Designing a nanobody against a Neisseria DUF6984 protein

A tryptophan, large and flat, sits on one of the strands that form this binding site. The target is a DUF6984 family protein from Neisseria, possibly a single domain of it, and the binder is a nanobody.

Target: MAHPRPLDEREQRLLAILTARIFPPYRHSNFRHCGLVLPLDDGGMGSLRFVCPDAAAEETGGILPVAEYQADDSDGIPVLATLYALSDGSLYEIGIWKADFQAVRDFPP

Starting nanobody: QVQLVESGGGLVQAGGSLRLSCAASGSTFNIMIMGWYRQAPGKQRELVAAIFILGSIYYADSVKGRFTLSRDNAKNTVYLQMNSLKPEDTAVYYCNVYALQNYWGQGTQVTVSS

Modelled complex:
């Protein structure tokens, strides 16, 4: 089982890009996170679940896509990063979708 | 949860046209990507075309200029207009929707006779 860890430098840059692209309905929302992530078992695409120590039991209702960033992987295959948040403003996940469903090689930033 | 209803497949002569449709229902507020994949016998499933929530569209090189993907946001439906069909386009075509996770249609057969 993977352990929560801090975002690495690339992941911090990705989060910064996503935060700059918050969709207009959520632009004034105060999104929050504790700096820790669990990498998801998604075949190496790189999705990350946000975690906080001592958080209440996980509740998945009200998960909303609040930002996105699209670019090609180094192999030319499209990749979409989506920032998900709960309705209370807590960040939930960075979802990584690659069009061929293979591991991401070198997805900007 | 998202449910998908596909239609529009069939048999057509080379050079002909078909239009596929895929309607999504259920928890459609979370849809980030809608698109089409295809799989010919003995081959891997391949991306044909996808439309992203902000409107950009990706086409596989093999279909550029012949296929057009469009979306009706009010109906949560995508359409794949397939023109100038070739026998090489023969495959089962699958609708794909990404909304936190991937959802797949049942597949619709497209057969292009020479």
């Amino acid at each position: 089982m993977a352990h929560p860890r801090p975002l690495d430098e690339r992941e911090q840059r990705l989060l910064a890009i996503l935060t700059a692209r918050i969709f207009p309905p959520y632009r004034h929302s105060n999104f929050r996170h504790c700096g820790l992530v669990l990498p998801l078992d998604d075949g190496g695409m790189g999705s990350l679940r946000f975690v906080c120590p001592d958080a209440a039991a996980e509740e998945t209702g009200g998960i909303l896509p609040v930002a996105e960033y699209q670019a090609d992987d180094s192999d030319g295959i499209p990749v979409l990063a989506t920032l998900y948040a709960l309705s209370d403003g807590s960040l939930y996940e960075i979802g990584i979708w690659k069009a061929d469903f293979q591991a991401v090689r070198d997805f900007p930033p | 949860q998202v449910q998908l209803v596909e239609s529009g497949g069939g048999l057509v002569q080379a050079g002909g046209s078909l239009r596929l449709s895929c309607a999504a229902s259920g928890s459609t507020f979370n849809i980030m990507i809608m698109g089409w994949y295809r799989q010919a016998p003995g081959k891997q499933r391949e991306l044909v075309a996808a439309i992203f929530i902000l409107g950009s569209i990706y086409y596989a090189d093999s279909v550029k200029g012949r296929f057009t993907l469009s979306r009706d946001n009010a109906k949560n439906t995508v359409y794949l207009q397939m023109n100038s069909l070739k026998p090489e386009d023969t495959a089962v075509y699958y609708c794909n929707v990404y909304a936190l996770q991937n959802y797949w249609g049942q597949g619709t057969q497209v057969t292009v006779s020479s």

All structures and binding effects here are computed rather than measured, so they may be mistaken. Numbering runs sequentially along each chain and follows no antibody scheme.

The tryptophan is target W97. At the start it touches binder I33 in CDR1, F52 in CDR2 and Y98 in CDR3, and hydrogen-bonds with binder N102. Each round makes substitutions in the parent, the best design so far, and is compared with it.

1. What does Y58H/Y98F do to the starting design? Prediction: it greatly weakens binding. Binder H58 in CDR2 still meets target P78, and binder F98 still meets target W97, but CDR1 shifts its contacts, losing those with target P65 and T82 and gaining target I63 and Y84. The missing tyrosine hydroxyl at 98 may matter, though neither substitution is isolated. The parent stays.

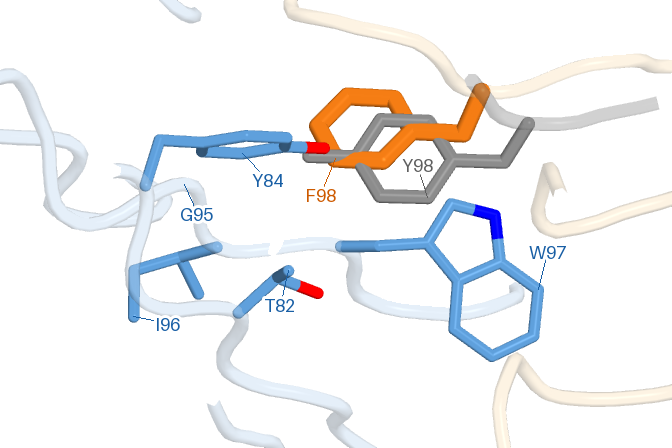
Y98F beside target Y84, I96 and W97, with the old side chain gray, the new one orange and target residues blue. Throughout, dashed lines are the polar contacts of just the one model drawn; only those that persist from model to model count as bonds in the text.

2. How does F29E/N30S in CDR1 fare? Prediction: the pair is helpful. Binder F29 has no lasting target contact and N30 rests against target P65, whereas E29 and S30 both just brush that proline. The contacts do not explain the gain, although replacing an idle hydrophobic ring with a charged group could suit a position near solvent. This design becomes the parent.

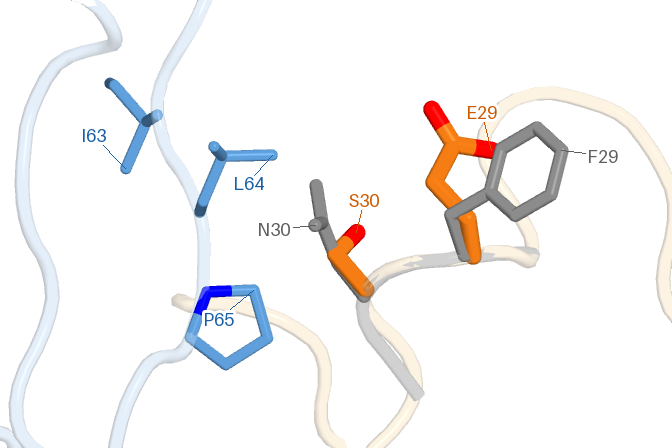
F29E and N30S near target I63, L64 and P65.

3. What follows from S56G/Y98V? Prediction: binding is much weaker. In the parent, binder S56 in CDR2 hydrogen-bonds to target Q70, and binder Y98 lies against target W97. Glycine has no hydroxyl and valine no ring, but the variant cannot be placed reliably, so its contacts are unknown. Both are dropped.

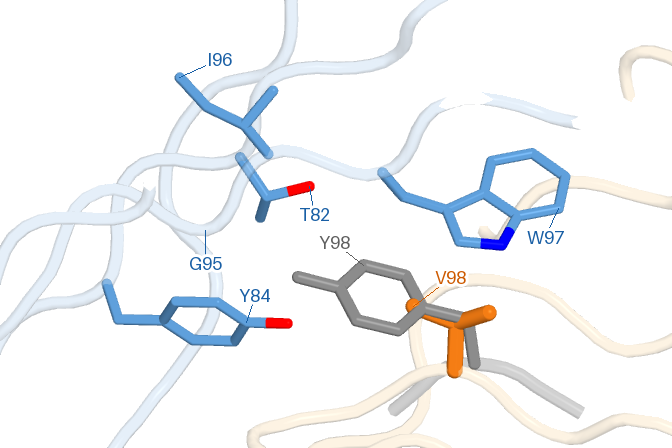
Y98V with target T82, Y84 and W97.

4. What is the effect of I33M/A99V? Prediction: it is very harmful. Binder M33 keeps target W97 but loses the contact I33 makes with target L80, and binder M32 leaves L80 too. In CDR3, V99 grazes target Y84 just as alanine does. A long, flexible methionine may fit less well than a branched side chain, but valine could share the blame. The parent is unchanged.

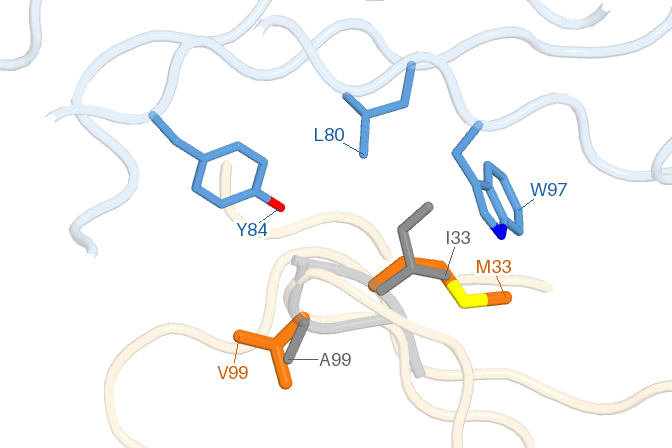
I33M and A99V with target L80, Y84 and W97.

5. How does I33H/Y98W compare? Prediction: a large loss of binding. Both original binder residues touch target W97, and the variant has no dependable placement. A polar ring at 33 and a larger ring at 98 might crowd the tryptophan. Neither is kept.

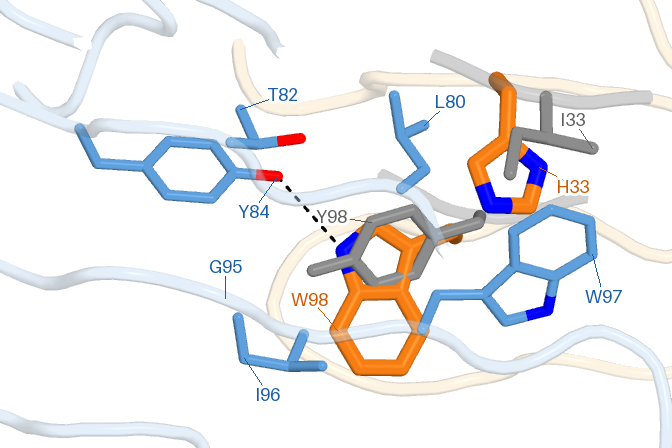
I33H and Y98W around target L80 and W97.

6. What happens with M32H/L100N? Prediction: binding weakens. Binder H32 trades methionine's contacts with target P65, E68, L80 and T82 for a hydrogen bond to target Y84. In CDR3, binder L100 nestles among target I63, Y84 and Y92 and bonds to Y84 through its backbone, while N100 makes no consistent contact. The nanobody shifts, losing hydrogen bonds to target Q70 and W97. That hydrophobic patch probably suits leucine better than a polar amide, and the parent stands.

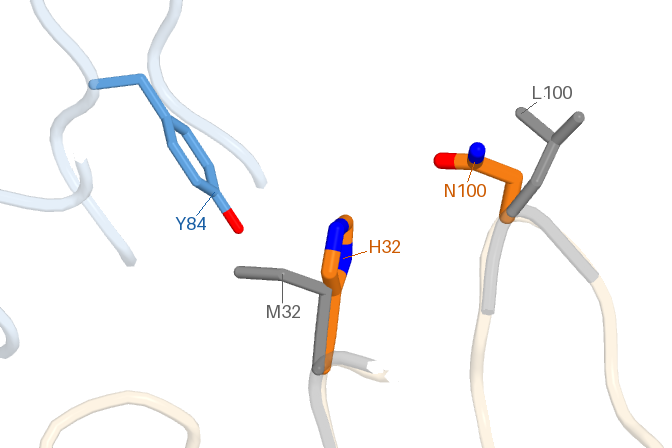
M32H and L100N with target Y84, the old binder laid onto the new pose.

7. What does M32Y/F52L bring? Prediction: it is strongly harmful. Binder F52 spans target Q70, L80 and W97 in the parent, and the variant settles into no trustworthy position. Leucine may cover too little of that surface, or tyrosine may be too bulky for methionine's place. The pair is discarded.

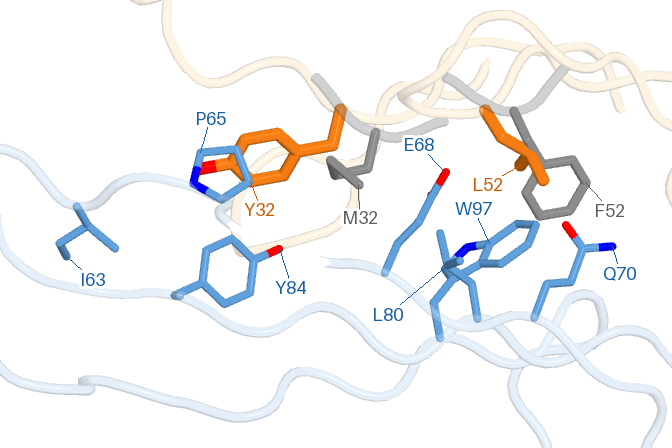
M32Y and F52L with target P65, E68, Q70, L80 and W97.

8. What comes of I33G/Y58R? Prediction: binding falls sharply. Binder R58 keeps target P78 and adds a salt bridge to target D72, but binder G33 has no side chain to reach target L80 or W97. The lost hydrophobic contact plausibly outweighs the new charge pair. The parent remains.

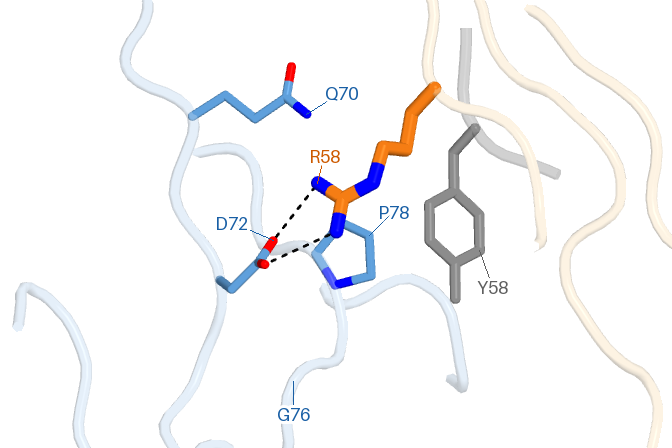
Y58R near target Q70, D72 and P78.

9. How does I33F/N102M perform? Prediction: this pair weakens binding severely. Binder N102 hydrogen-bonds to target W97 and touches target F101 in the parent, and no reliable complex emerges for the variant. Methionine lacks the amide, and phenylalanine may overfill the space beside target L80 and W97. Neither carries forward.

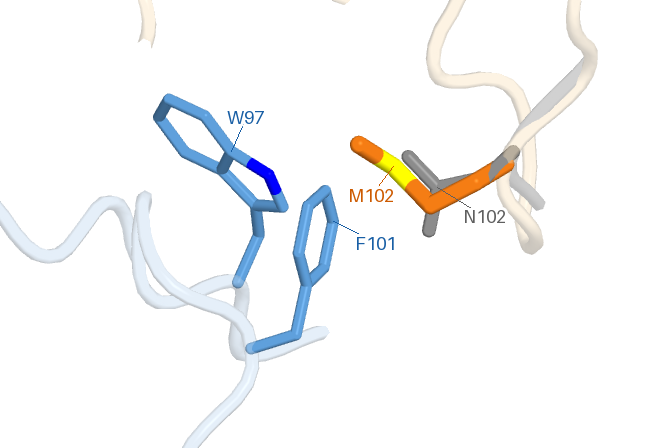
N102M beside target W97 and F101.

10. What does F52M do alone? Prediction: it is harmful. Binder M52 retains target Q70 but gives up target L80 and W97. This single substitution suggests that the broad aromatic ring bridges these residues better than a narrow chain can. F52 stays.

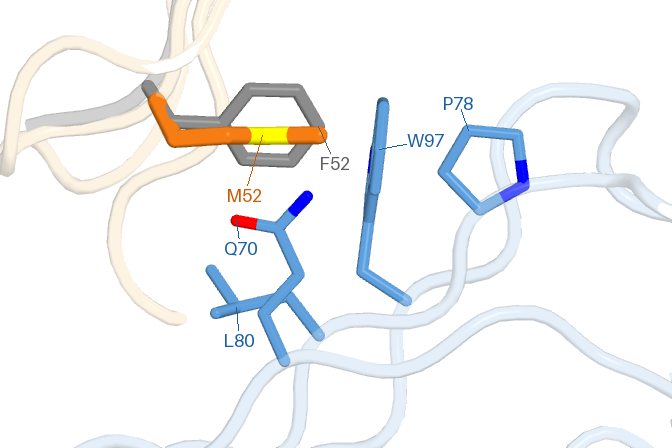
F52M with target Q70, L80 and W97.

11. What about S30T/Y98L? Prediction: much weaker binding. Binder T30 presses closer to target P65, and binder L98 still touches target W97. However, binder N102 loses its hydrogen bond to W97, the backbone bond to target Y84 moves from binder L100 to A99, and binder M32 leaves target L80. Tyrosine may help hold CDR3 in place, though threonine's part is unresolved. The parent is retained.

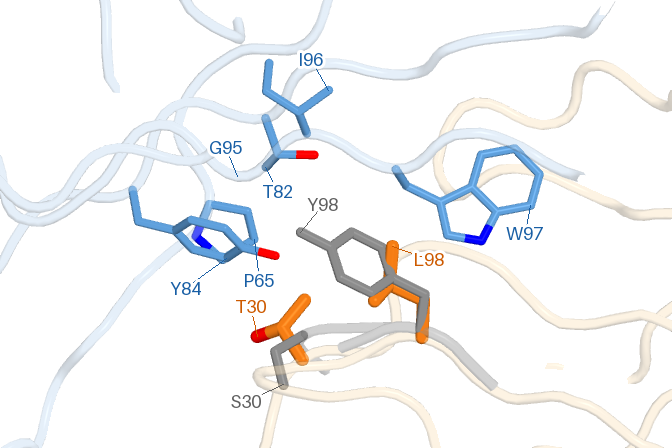
S30T and Y98L with target P65, Y84 and W97.

12. What is the result of E29W? Prediction: the substitution is very harmful. Binder E29 brushes target P65, while W29 only skims target I63. These faint contacts do not account for so large a loss, but a bulky aromatic seems unwelcome here, consistent with round 2. E29 stays.

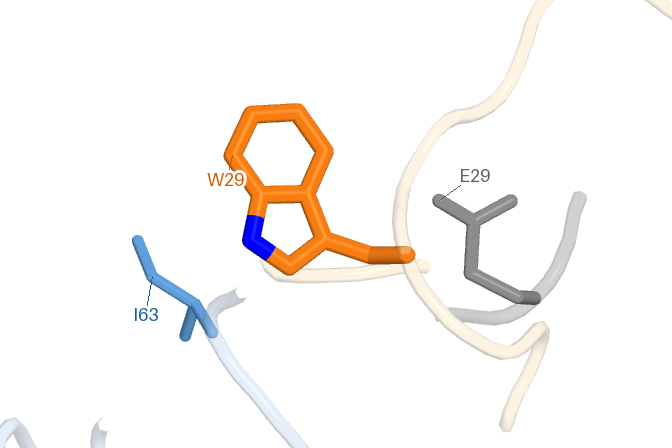
E29W near target I63, the old binder laid onto the new pose.

13. What does Q101R in CDR3 change? Prediction: it strengthens binding. Neither glutamine nor arginine at binder position 101 keeps in touch with the target, so the contacts offer no explanation. An indirect effect on loop shape or overall charge is possible. R101 joins the parent.

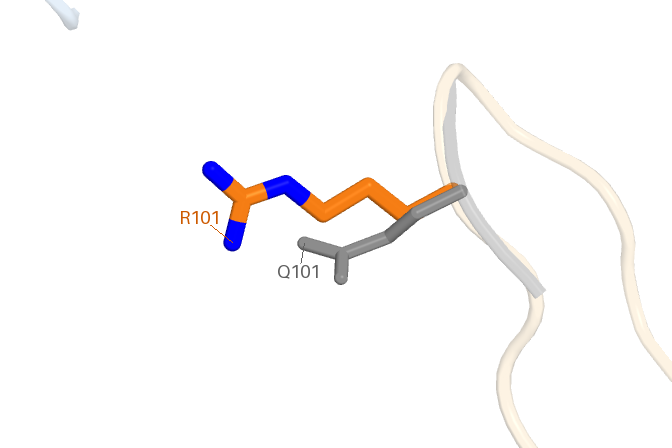
Q101R, with no target residue close enough to be drawn.

14. How does S30A/A50S turn out? Prediction: the pair is harmless, with no clear gain. Binder S30 grazes target I63 and P65, and A30 sits more firmly against P65. In CDR2, S50 touches target W97 as lightly as alanine does, while binder L100 loses target Y92. Swapping these small side chains appears tolerated, but the parent stays.

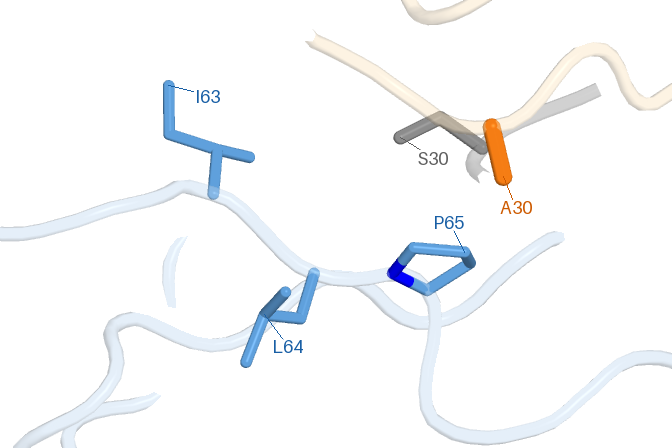
S30A with target I63, L64 and P65.

15. What does M32A/I33V do? Prediction: it is helpful. Binder A32 keeps only target T82 from methionine's contacts, and binder V33 keeps target W97 without L80. Binder S30 gains hydrogen bonds to the backbone of target I63 and, through its own backbone, to target Y84, while binder E29 reaches target L64. The hydrogen bonds from binder S56 and N102 disappear. Smaller side chains may let CDR1 settle closer, though the credit cannot be divided. This is the new parent.

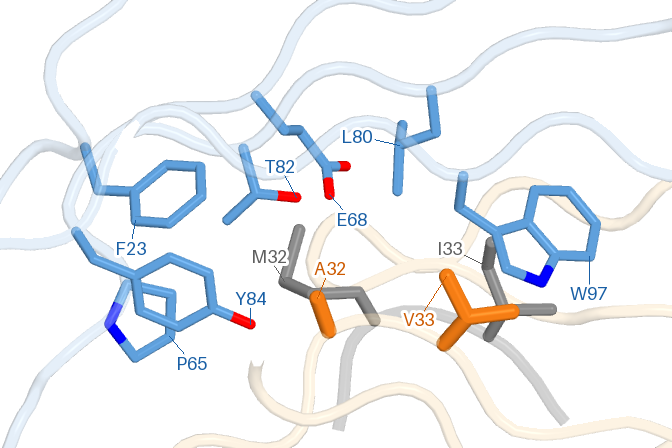
M32A and I33V with target L80, T82, Y84 and W97.

16. How does I53P/Y98D fare? Prediction: binding weakens greatly. Binder I53 in CDR2 touches target F23 and P65 and makes a backbone hydrogen bond to target E68. Proline, which has no backbone NH, loses E68 and F23 and touches target P65 and T82. Binder D98 meets target W97 and F101 but loses tyrosine's contact with target G95 and its bond to the backbone of target I96. The nanobody shifts, and CDR1 loses its hold on target I63, L64 and T82. Either substitution could be responsible, and both are dropped.

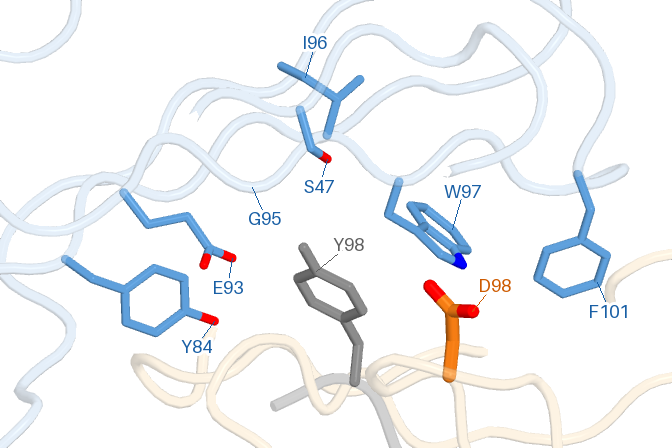
Y98D with target G95, I96, W97 and F101.

17. What does I53L do? Prediction: binding is about the same. Binder L53 preserves the contacts with target F23 and P65 and the backbone bond to target E68. Either aliphatic side chain seems to serve, and the parent keeps I53.

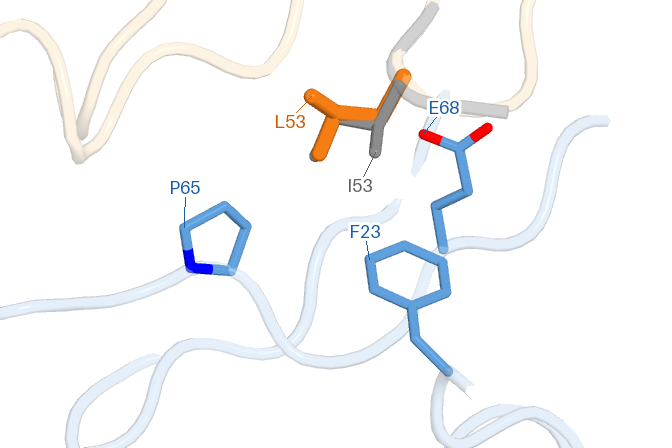
I53L beside target F23, P65 and E68.

18. What does I53L/Y58A do? Prediction: it is harmless. Binder L53 behaves as before, while binder A58 scarcely reaches target P78, which tyrosine rests against. That ring therefore looks dispensable in this parent, hinting that the losses in rounds 1 and 8 arise from the accompanying substitutions. The parent stays.

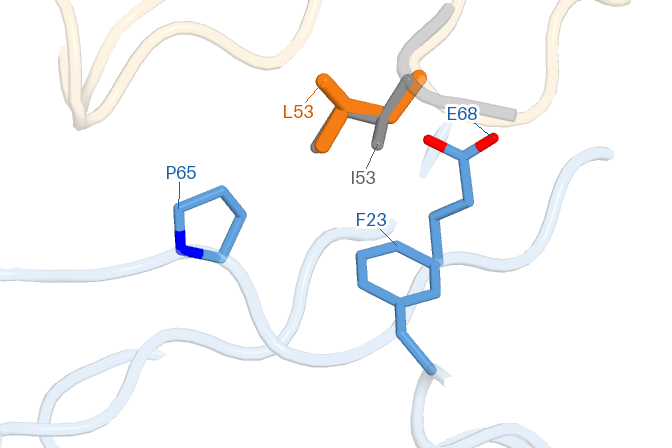
I53L with target F23, P65 and E68.

The best design is the one from round 15, carrying F29E/N30S/M32A/I33V/Q101R. It is predicted to bind far better than the start, with a confidently modelled interface.

Final nanobody: QVQLVESGGGLVQAGGSLRLSCAASGSTESIAVMGWYRQAPGKQRELVAAIFILGSIYYADSVKGRFTLSRDNAKNTVYLQMNSLKPEDTAVYYCNVYALRNYWGQGTQVTVSS

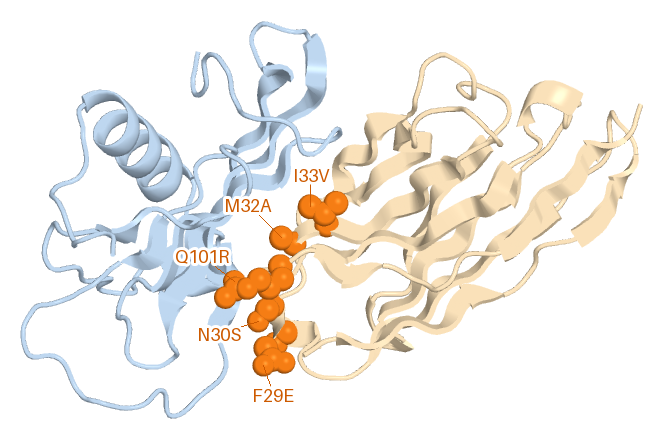
The final complex, with the target pale blue, the binder pale orange and side chains that differ from the start as orange spheres.

The predictions favor a binder that surrounds target W97, using an aromatic F52, a compact branched residue at 33 and Y98, whose hydroxyl can bond to the backbone of target I96. Every variant replacing binder Y98 is predicted to be much worse, although each carries another substitution. The models also favor a hydrophobic binder L100 against target I63, Y84 and Y92, and isoleucine or leucine at binder 53, with its backbone free to bond to target E68. Binder framework residues Y37, R45 and W104 meet target F101 but go untested.

Elsewhere on the binder, the predictions favor small residues at 30 and 32, glutamate at 29 and arginine at 101, while 58 tolerates alanine. They argue against tryptophan at 29, rings at 32 or 33, glycine or methionine at 33, and losing the ring at 52, though only the cases at 29 and 52 are shown by single substitutions.